# Shaping an antibody interface against a YlxR family protein

The surface covered by the starting antibody Fv includes an arginine-rich loop, a proline-bearing turn and the end of the last helix. It belongs to the target, a YlxR family protein from Actinomycetota.

Target sequence: MTPRRTCIGCRRVRPQDELVRVARTAQGELVLSRRQPGRGAWLCPGSPVCLAAAERRGGFARALRASVSAEAVATLRERLGA

Starting design: VH: QVQLVQSGAEVKKPGASVKVSCKASGYTFTSYRMVWVRQAPGQGLEWMGDLNFASGRAFYSENFKGRVTMTRDTSTSTVYMELSSLRSEDTAVYYCARPPFGTLYFAHWGQGTLVTVSS VL: DIQMTQSPSSLSASVGDRVTITCQASQDVDDNLSWYQQKPGKAPKLLIYYADRLADGVPSRFSGSGSGQDYTLTISSLQPEDFATYYCLQSNSLPSTFGQGTKLEIK

Computed backbone of the complex, before any changes:
Amino acid sequence: MTPRRTCIGCRRVRPQDELVRVARTAQGELVLSRRQPGRGAWLCPGSPVCLAAAERRGGFARALRASVSAEAVATLRERLGA
Amino acid sequence: QVQLVQSGAEVKKPGASVKVSCKASGYTFTSYRMVWVRQAPGQGLEWMGDLNFASGRAFYSENFKGRVTMTRDTSTSTVYMELSSLRSEDTAVYYCARPPFGTLYFAHWGQGTLVTVSS
Amino acid sequence: DIQMTQSPSSLSASVGDRVTITCQASQDVDDNLSWYQQKPGKAPKLLIYYADRLADGVPSRFSGSGSGQDYTLTISSLQPEDFATYYCLQSNSLPSTFGQGTKLEIK
Repeated sequence: MTPRRTCIGCRRVRPQDELVRVARTAQGELVLSRRQPGRGAWLCPGSPVCLAAAERRGGFARALRASVSAEAVATLRERLGA
Repeated sequence: QVQLVQSGAEVKKPGASVKVSCKASGYTFTSYRMVWVRQAPGQGLEWMGDLNFASGRAFYSENFKGRVTMTRDTSTSTVYMELSSLRSEDTAVYYCARPPFGTLYFAHWGQGTLVTVSS
Repeated sequence: DIQMTQSPSSLSASVGDRVTITCQASQDVDDNLSWYQQKPGKAPKLLIYYADRLADGVPSRFSGSGSGQDYTLTISSLQPEDFATYYCLQSNSLPSTFGQGTKLEIK
């Protein structure tokens, strides 16, 4: 069975196959990755609202257990088309 | 349902420019990236670049960076790709494609626009 | 830039055959790998995303596998409508790059 994860934006629990994983590289960048080592931050696909909510609430830093710069989030947002 | 409708076929002479449009409809959000891909006759797919519709910023393939410009019109939900200094090897079908927000895979494609560059 | 090499460049097969097509990246693409089917005169159609996820409306005879630099598209039992050209795409790093394509022809 597919593990279930919580979207860091809307806080709904879903199978991880229904979510997008964001990971933090050693350089502090945020990337879309299913296999990058370490913790992941999970978001609903197709939802700019979930991304915005995650930003407002510090959801990336909390889920990743690491500091996340405003620049890293902005770069991710640009890559996703927000 | 998401639809991408492109402008019609074009015939151009070497040295001219072409501007292909891609109008998006049938979606809930205006936050997305629009990708441009071309395919010369009998050849494979070539990624040209993409445009963040929200910001208007684009990333271009180095193969096209000096000759391609991507823009958008937010009022009509239309993205444009302009290719200048046309050569015969620019004869191709040009596609727009759109990843769903938050993804990197091209789920939606336009029908393609044939651009023919000949003397 | 990440180079994507597909194998084979072409193949002939019969209805009912099992077919595998491979795609090798010049560096790790972290499962940001998708597969597309294209028929003559038509736009490409998404089959597989994130290396192994089946796109909506795509028959279950299509599957994807692999990780890192090596990825495979499998068609478990070919149907007449599956004769087409297949492309992989890495979208891990800009610029995104396609494989050169694999033409699948009826025997």

The structures and binding effects here all come from calculation, not experiment. Binder residues are marked VH or VL and numbered sequentially along each chain; unmarked residues are the target's. Each candidate is built on, and compared with, the best design so far.

## Candidate 1

Q: VL Asp31 packs against Arg35 and forms a salt bridge with it. What does VL D31K do?

A: It is predicted to be severely damaging and is dropped. No reliable binding arrangement emerges, probably because lysine brings positive charge to an already positive loop.

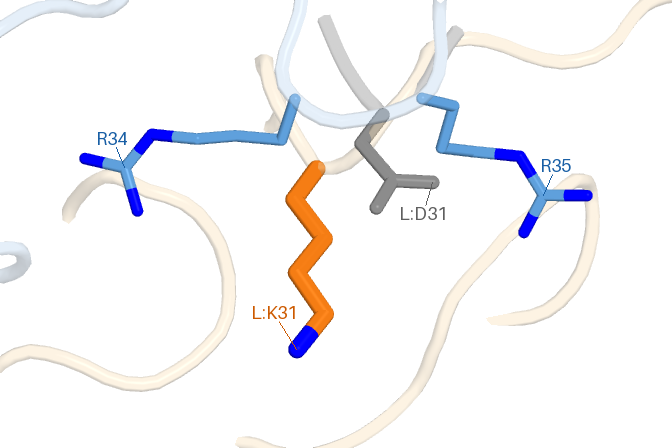
VL D31K near Arg34 and Arg35, with the old side chain gray, the new one orange and target residues blue. Each close-up shows one of several predicted models, with close polar atoms joined by dashes; a bond that most other predictions lack is treated as absent in the text.

## Candidate 2

Q: VH Phe101 lies against Gly46 to Pro48 and Leu80 to Ala82, while VL Asp30 hydrogen-bonds to Ser33 and the Arg35 and Gln36 backbone. How do VH F101Y and VL D30G fare together?

A: The pair is predicted to be tolerated but is not kept. Tyrosine retains much of the ring's packing, though not against Leu80 or Gly81, and glycine only grazes the loop. The aspartate's hydrogen bonds seem dispensable here.

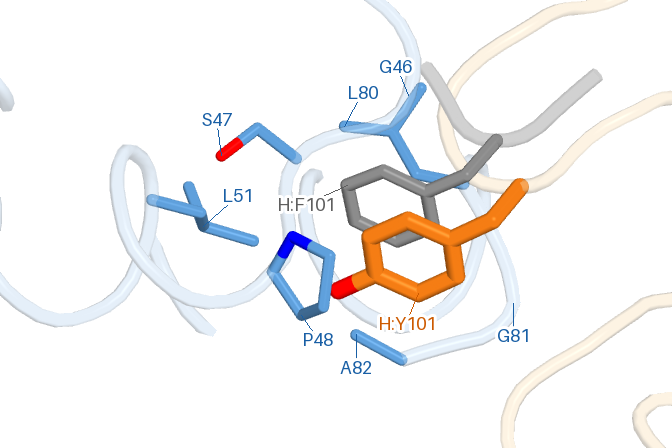
VH F101Y with Gly46, Pro48, Leu80 and Ala82.

## Candidate 3

Q: VH Gly102 just brushes Val20, Leu32 and Leu80. What follows from VH G102P?

A: The computed effect is neutral, so glycine stays. Proline packs against Val20, Pro45 and Leu80, but VH Phe101 loses its packing on Gly46, one change that may offset the gain.

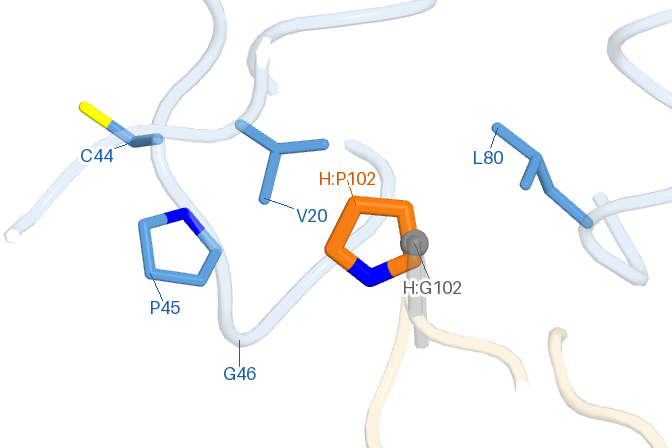
VH G102P with Val20, Pro45 and Leu80.

## Candidate 4

Q: VH Phe29 rests against Pro48. How does VH F29S compare?

A: This substitution is predicted to be advantageous and is carried forward. Serine makes no lasting target contact, so the contacts do not explain the gain.

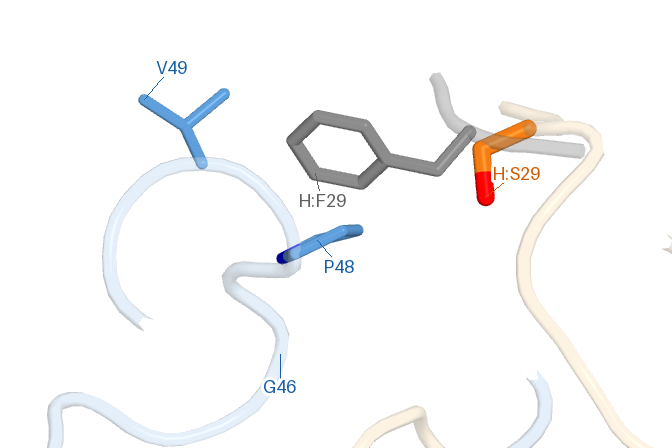
VH F29S near Gly46, Pro48 and Val49.

## Candidate 5

Q: VH Arg33 hydrogen-bonds to the Glu78 backbone and packs along Arg79 to Gly81, close to Arg79's like charge. What happens with VH R33N?

A: Asparagine is predicted to be tolerated, and arginine remains. The new side chain bonds to the Arg79 backbone, and backbone bonds to Leu80 and Ala82 appear elsewhere. These, with reduced repulsion, may balance the lost contacts.

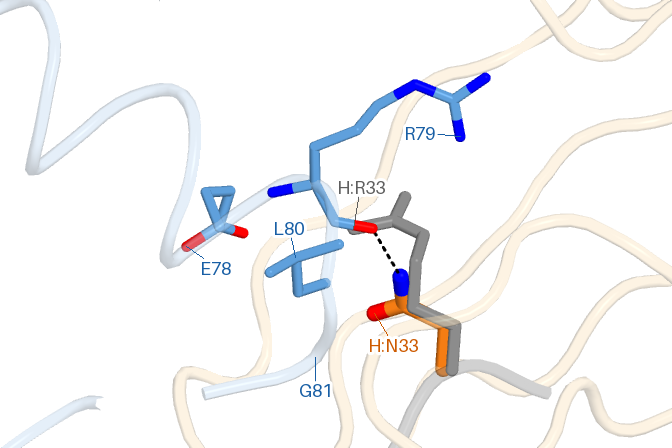
VH R33N with Glu78, Arg79, Leu80 and Gly81.

## Candidate 6

Q: VH Phe101 now touches Gly46, Ser47, Pro48, Leu51, Leu80 and Ala82, and bonds to Gly46 through its backbone. What is the effect of VH F101M?

A: It is computed to be unfavorable and is discarded. Methionine keeps the backbone bond but packs only against Gly46 and Pro48. A broad ring, which tyrosine also offers, probably fills this site better than a flexible chain.

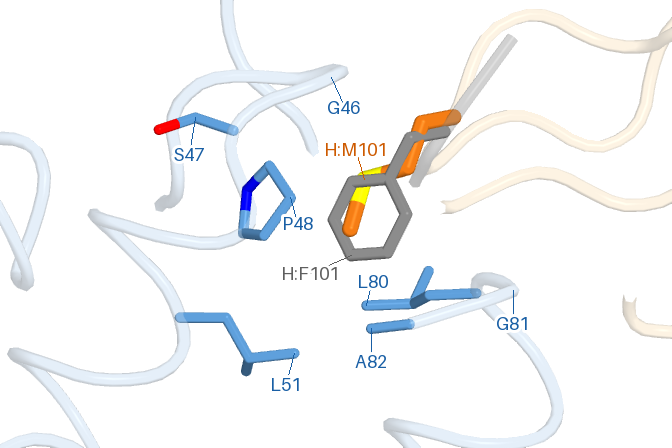
VH F101M with Gly46, Pro48, Leu51 and Leu80.

## Candidate 7

Q: VL Asp30 hydrogen-bonds to Ser33, and VL Asp31 pairs with Arg35. What comes of combining VL D30S and VL D31F?

A: The combination is predicted to be damaging and is set aside. Serine hardly reaches the loop, and phenylalanine packs against Arg35 without a salt bridge. VL Tyr50 and VL Asp52 also lose their bonds to Arg34. Lost negative charge is a likely cause, though neither substitution is tested alone.

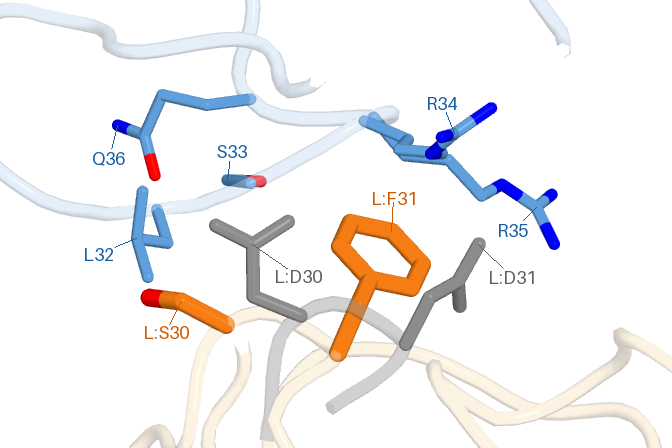
VL D30S and VL D31F with Ser33, Arg34, Arg35 and Gln36.

## Candidate 8

Q: VL Asn32 hydrogen-bonds to the Leu32 backbone. What does VL N32H bring?

A: Histidine is predicted to be strongly advantageous and is adopted. It keeps the hydrogen bond and also packs against Leu32, while VL Asp31 gains contact with Arg34. A ring that can both bond and cover a nonpolar side chain plausibly suits this spot.

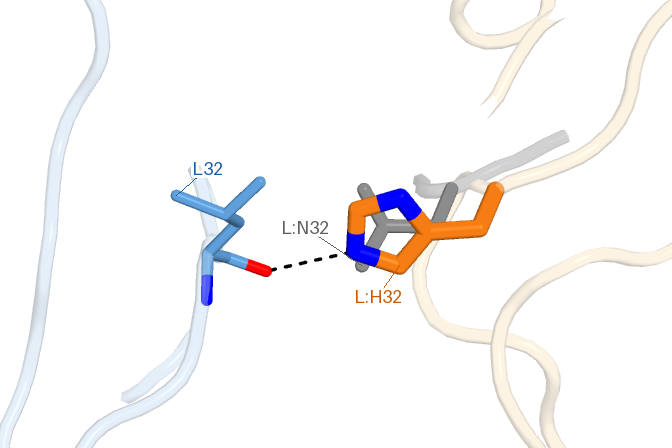
VL N32H beside Leu32.

## Candidate 9

Q: VH Arg33 bonds to the Glu78 backbone, touches Leu80 and sits near Arg79. How does VH R33K perform?

A: With lysine predicted to be tolerated, the design stays as it is. The backbone bond and like-charge pairing persist, and packing shifts to Arg79 and Gly81. All three residues tried here bond to this stretch of backbone, which may matter more than charge.

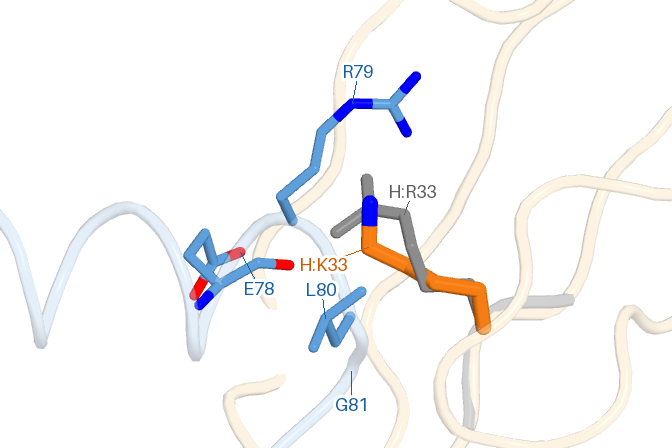
VH R33K with Glu78, Arg79, Leu80 and Gly81.

## Candidate 10

Q: VH Gly102 has only glancing contacts, and VL Arg53 lies near the like-charged Arg34. What do VH G102M and VL R53K do together?

A: They are computed to be favorable, and both are kept. Methionine packs against Leu43, Pro45 and Leu51, although VH Phe101 loses its backbone bond to Gly46. Lysine remains near Arg34. Reaching a nonpolar patch that proline only partly touched could explain the gain, but the two substitutions cannot be separated.

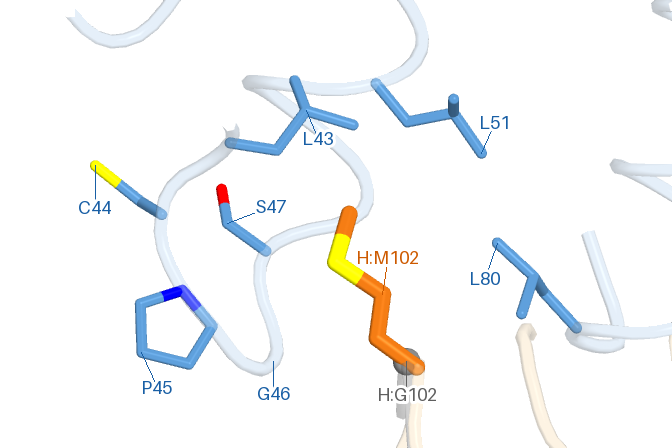
VH G102M with Leu43, Pro45 and Leu51.

## Candidate 11

Q: VH Phe106 has no persistent target contact. What results from VH F106L?

A: The prediction is essentially unchanged, and phenylalanine stays. Leucine is likewise out of contact, and VH Phe101 loses its packing on Leu51 at no evident cost.

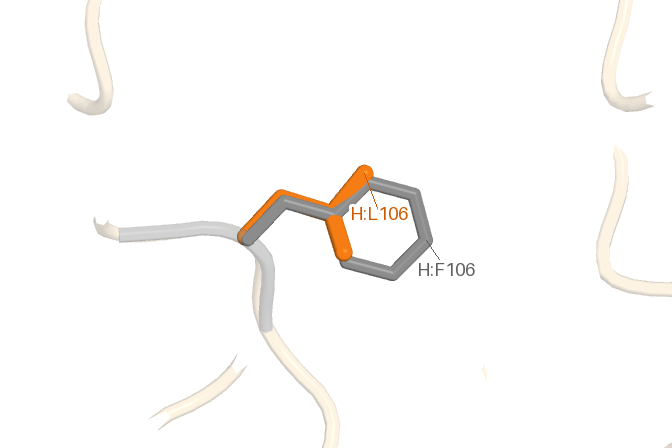
VH F106L, with no target residue close enough to draw.

## Candidate 12

Q: VH Pro99, in CDR-H3, makes no regular contact with the target. How does VH P99I fare?

A: Isoleucine is predicted to be advantageous and joins the design. It too stays out of contact, but VH Met102 now bonds to the Leu80 backbone and VH Asn52 to that of Ala82, while VH Arg33 leaves Leu80. Removing proline's constraint may let the loop settle differently.

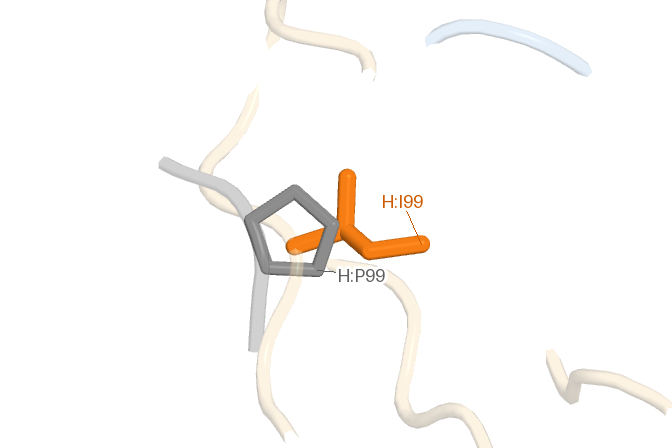
VH P99I, with no target residue near enough to show.

## Candidate 13

Q: VH Thr30 only skims Gly81. What about VH T30N?

A: It is predicted to be tolerated and is not retained. Asparagine is equally peripheral, so there is probably little to gain or lose.

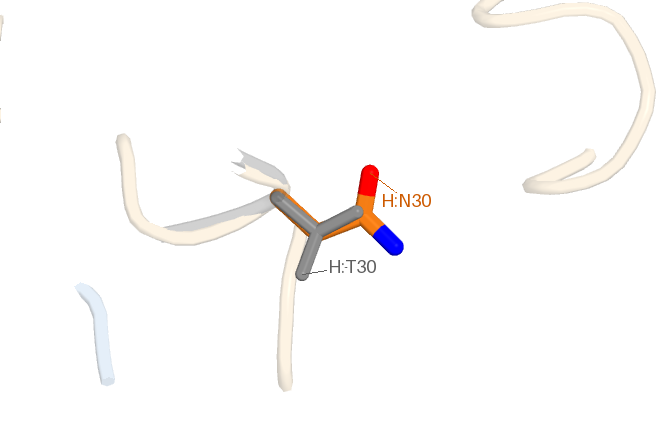
VH T30N, shown without target residues because none is close enough.

## Candidate 14

Q: VL Asp31 now packs against both Arg34 and Arg35, with a salt bridge to each. What does VL D31E do?

A: The computed outcome is about the same, so aspartate remains. Glutamate keeps both bridges and the packing on Arg35. Taken with the lysine and phenylalanine candidates, this suggests that charge matters more than length.

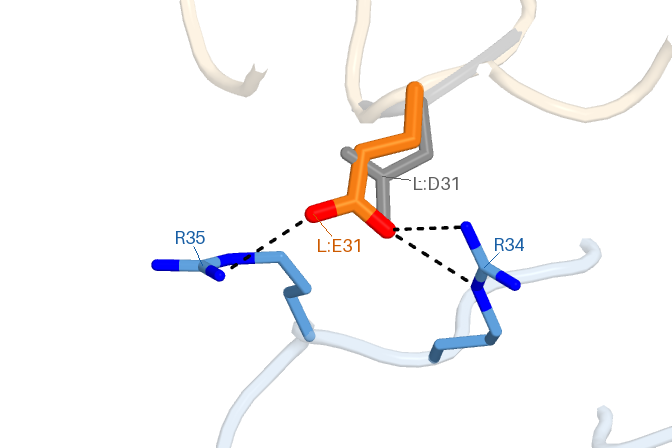
VL D31E with Arg34 and Arg35.

## Candidate 15

Q: VH Ser31 touches Pro48, and VL Ser91 bonds to Arg79 through its backbone. What follows from VH S31H with VL S91Q?

A: Both together are predicted to be tolerated, and neither is kept. Histidine extends its packing to Gly81 and Ala82 without a net gain. Glutamine preserves the Arg79 bond, presumably because that bond needs no particular side chain.

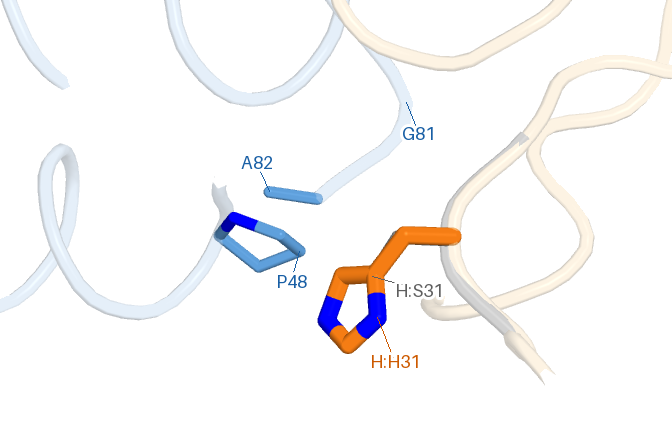
VH S31H with Pro48, Gly81 and Ala82.

## Candidate 16

Q: VH Phe106 lies away from the target, while VL Leu94 packs against Arg79. How does VH F106L fare alongside VL L94E?

A: The pair is computed to be neutral and is left out. Neither new residue holds a target contact, so glutamate forms no salt bridge with Arg79. A new bond from the VL Asn92 backbone to Arg79 may compensate for the lost packing.

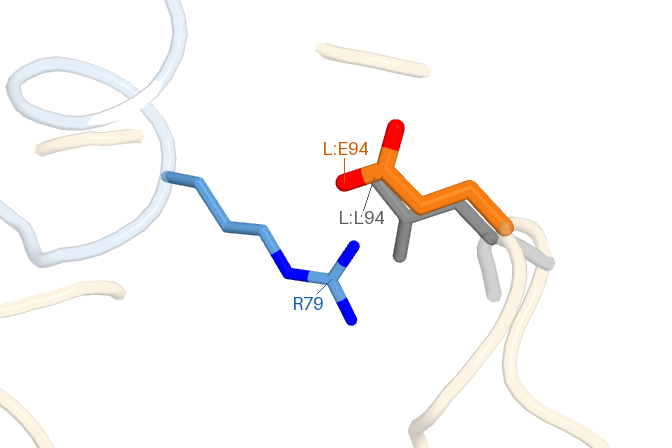
VL L94E near Arg79.

## What this target wants from a binder

The best design overall comes from candidate 12 and carries VH F29S, P99I and G102M with VL N32H and R53K. It is predicted to bind far better than the start, with a confidently modelled interface.

Final design: VH: QVQLVQSGAEVKKPGASVKVSCKASGYTSTSYRMVWVRQAPGQGLEWMGDLNFASGRAFYSENFKGRVTMTRDTSTSTVYMELSSLRSEDTAVYYCARIPFMTLYFAHWGQGTLVTVSS VL: DIQMTQSPSSLSASVGDRVTITCQASQDVDDHLSWYQQKPGKAPKLLIYYADKLADGVPSRFSGSGSGQDYTLTISSLQPEDFATYYCLQSNSLPSTFGQGTKLEIK

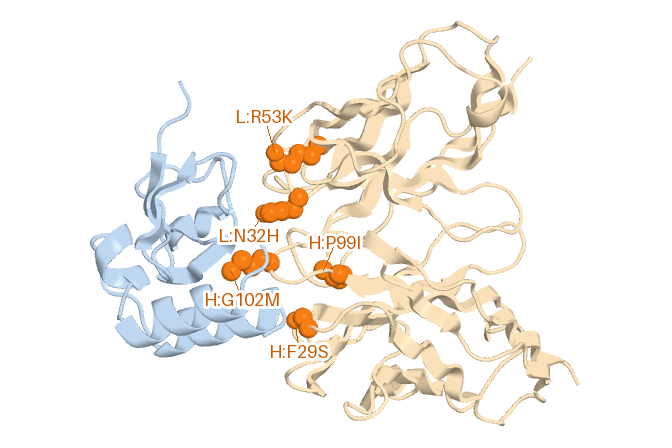
The final complex, with the target pale blue, the binder pale orange and side chains that differ from the start as orange spheres.

The predictions favor negative charge facing Arg34 and Arg35, with aspartate or glutamate at VL 31 and a further salt bridge from VL Asp52. At VL 32 they favor histidine, which both bonds to and packs against Leu32.

For the nonpolar surface around Pro48, Leu51 and Leu80, they favor an aromatic ring at VH 101. Methionine at VH 102 reaches Leu43 and Pro45, though its predicted benefit is seen only together with VL Lys53. Serine at VH 29 and isoleucine at VH 99 are favored without lasting target contacts of their own.

Polar groups hold the target's tail: VH Asn52, Ser55 and Arg57 engage Glu78, and VH 33 accepts arginine, lysine or asparagine. The predictions argue against positive charge at VL 31, removing both acids at VL 30 and 31, and trading the VH 101 ring for methionine.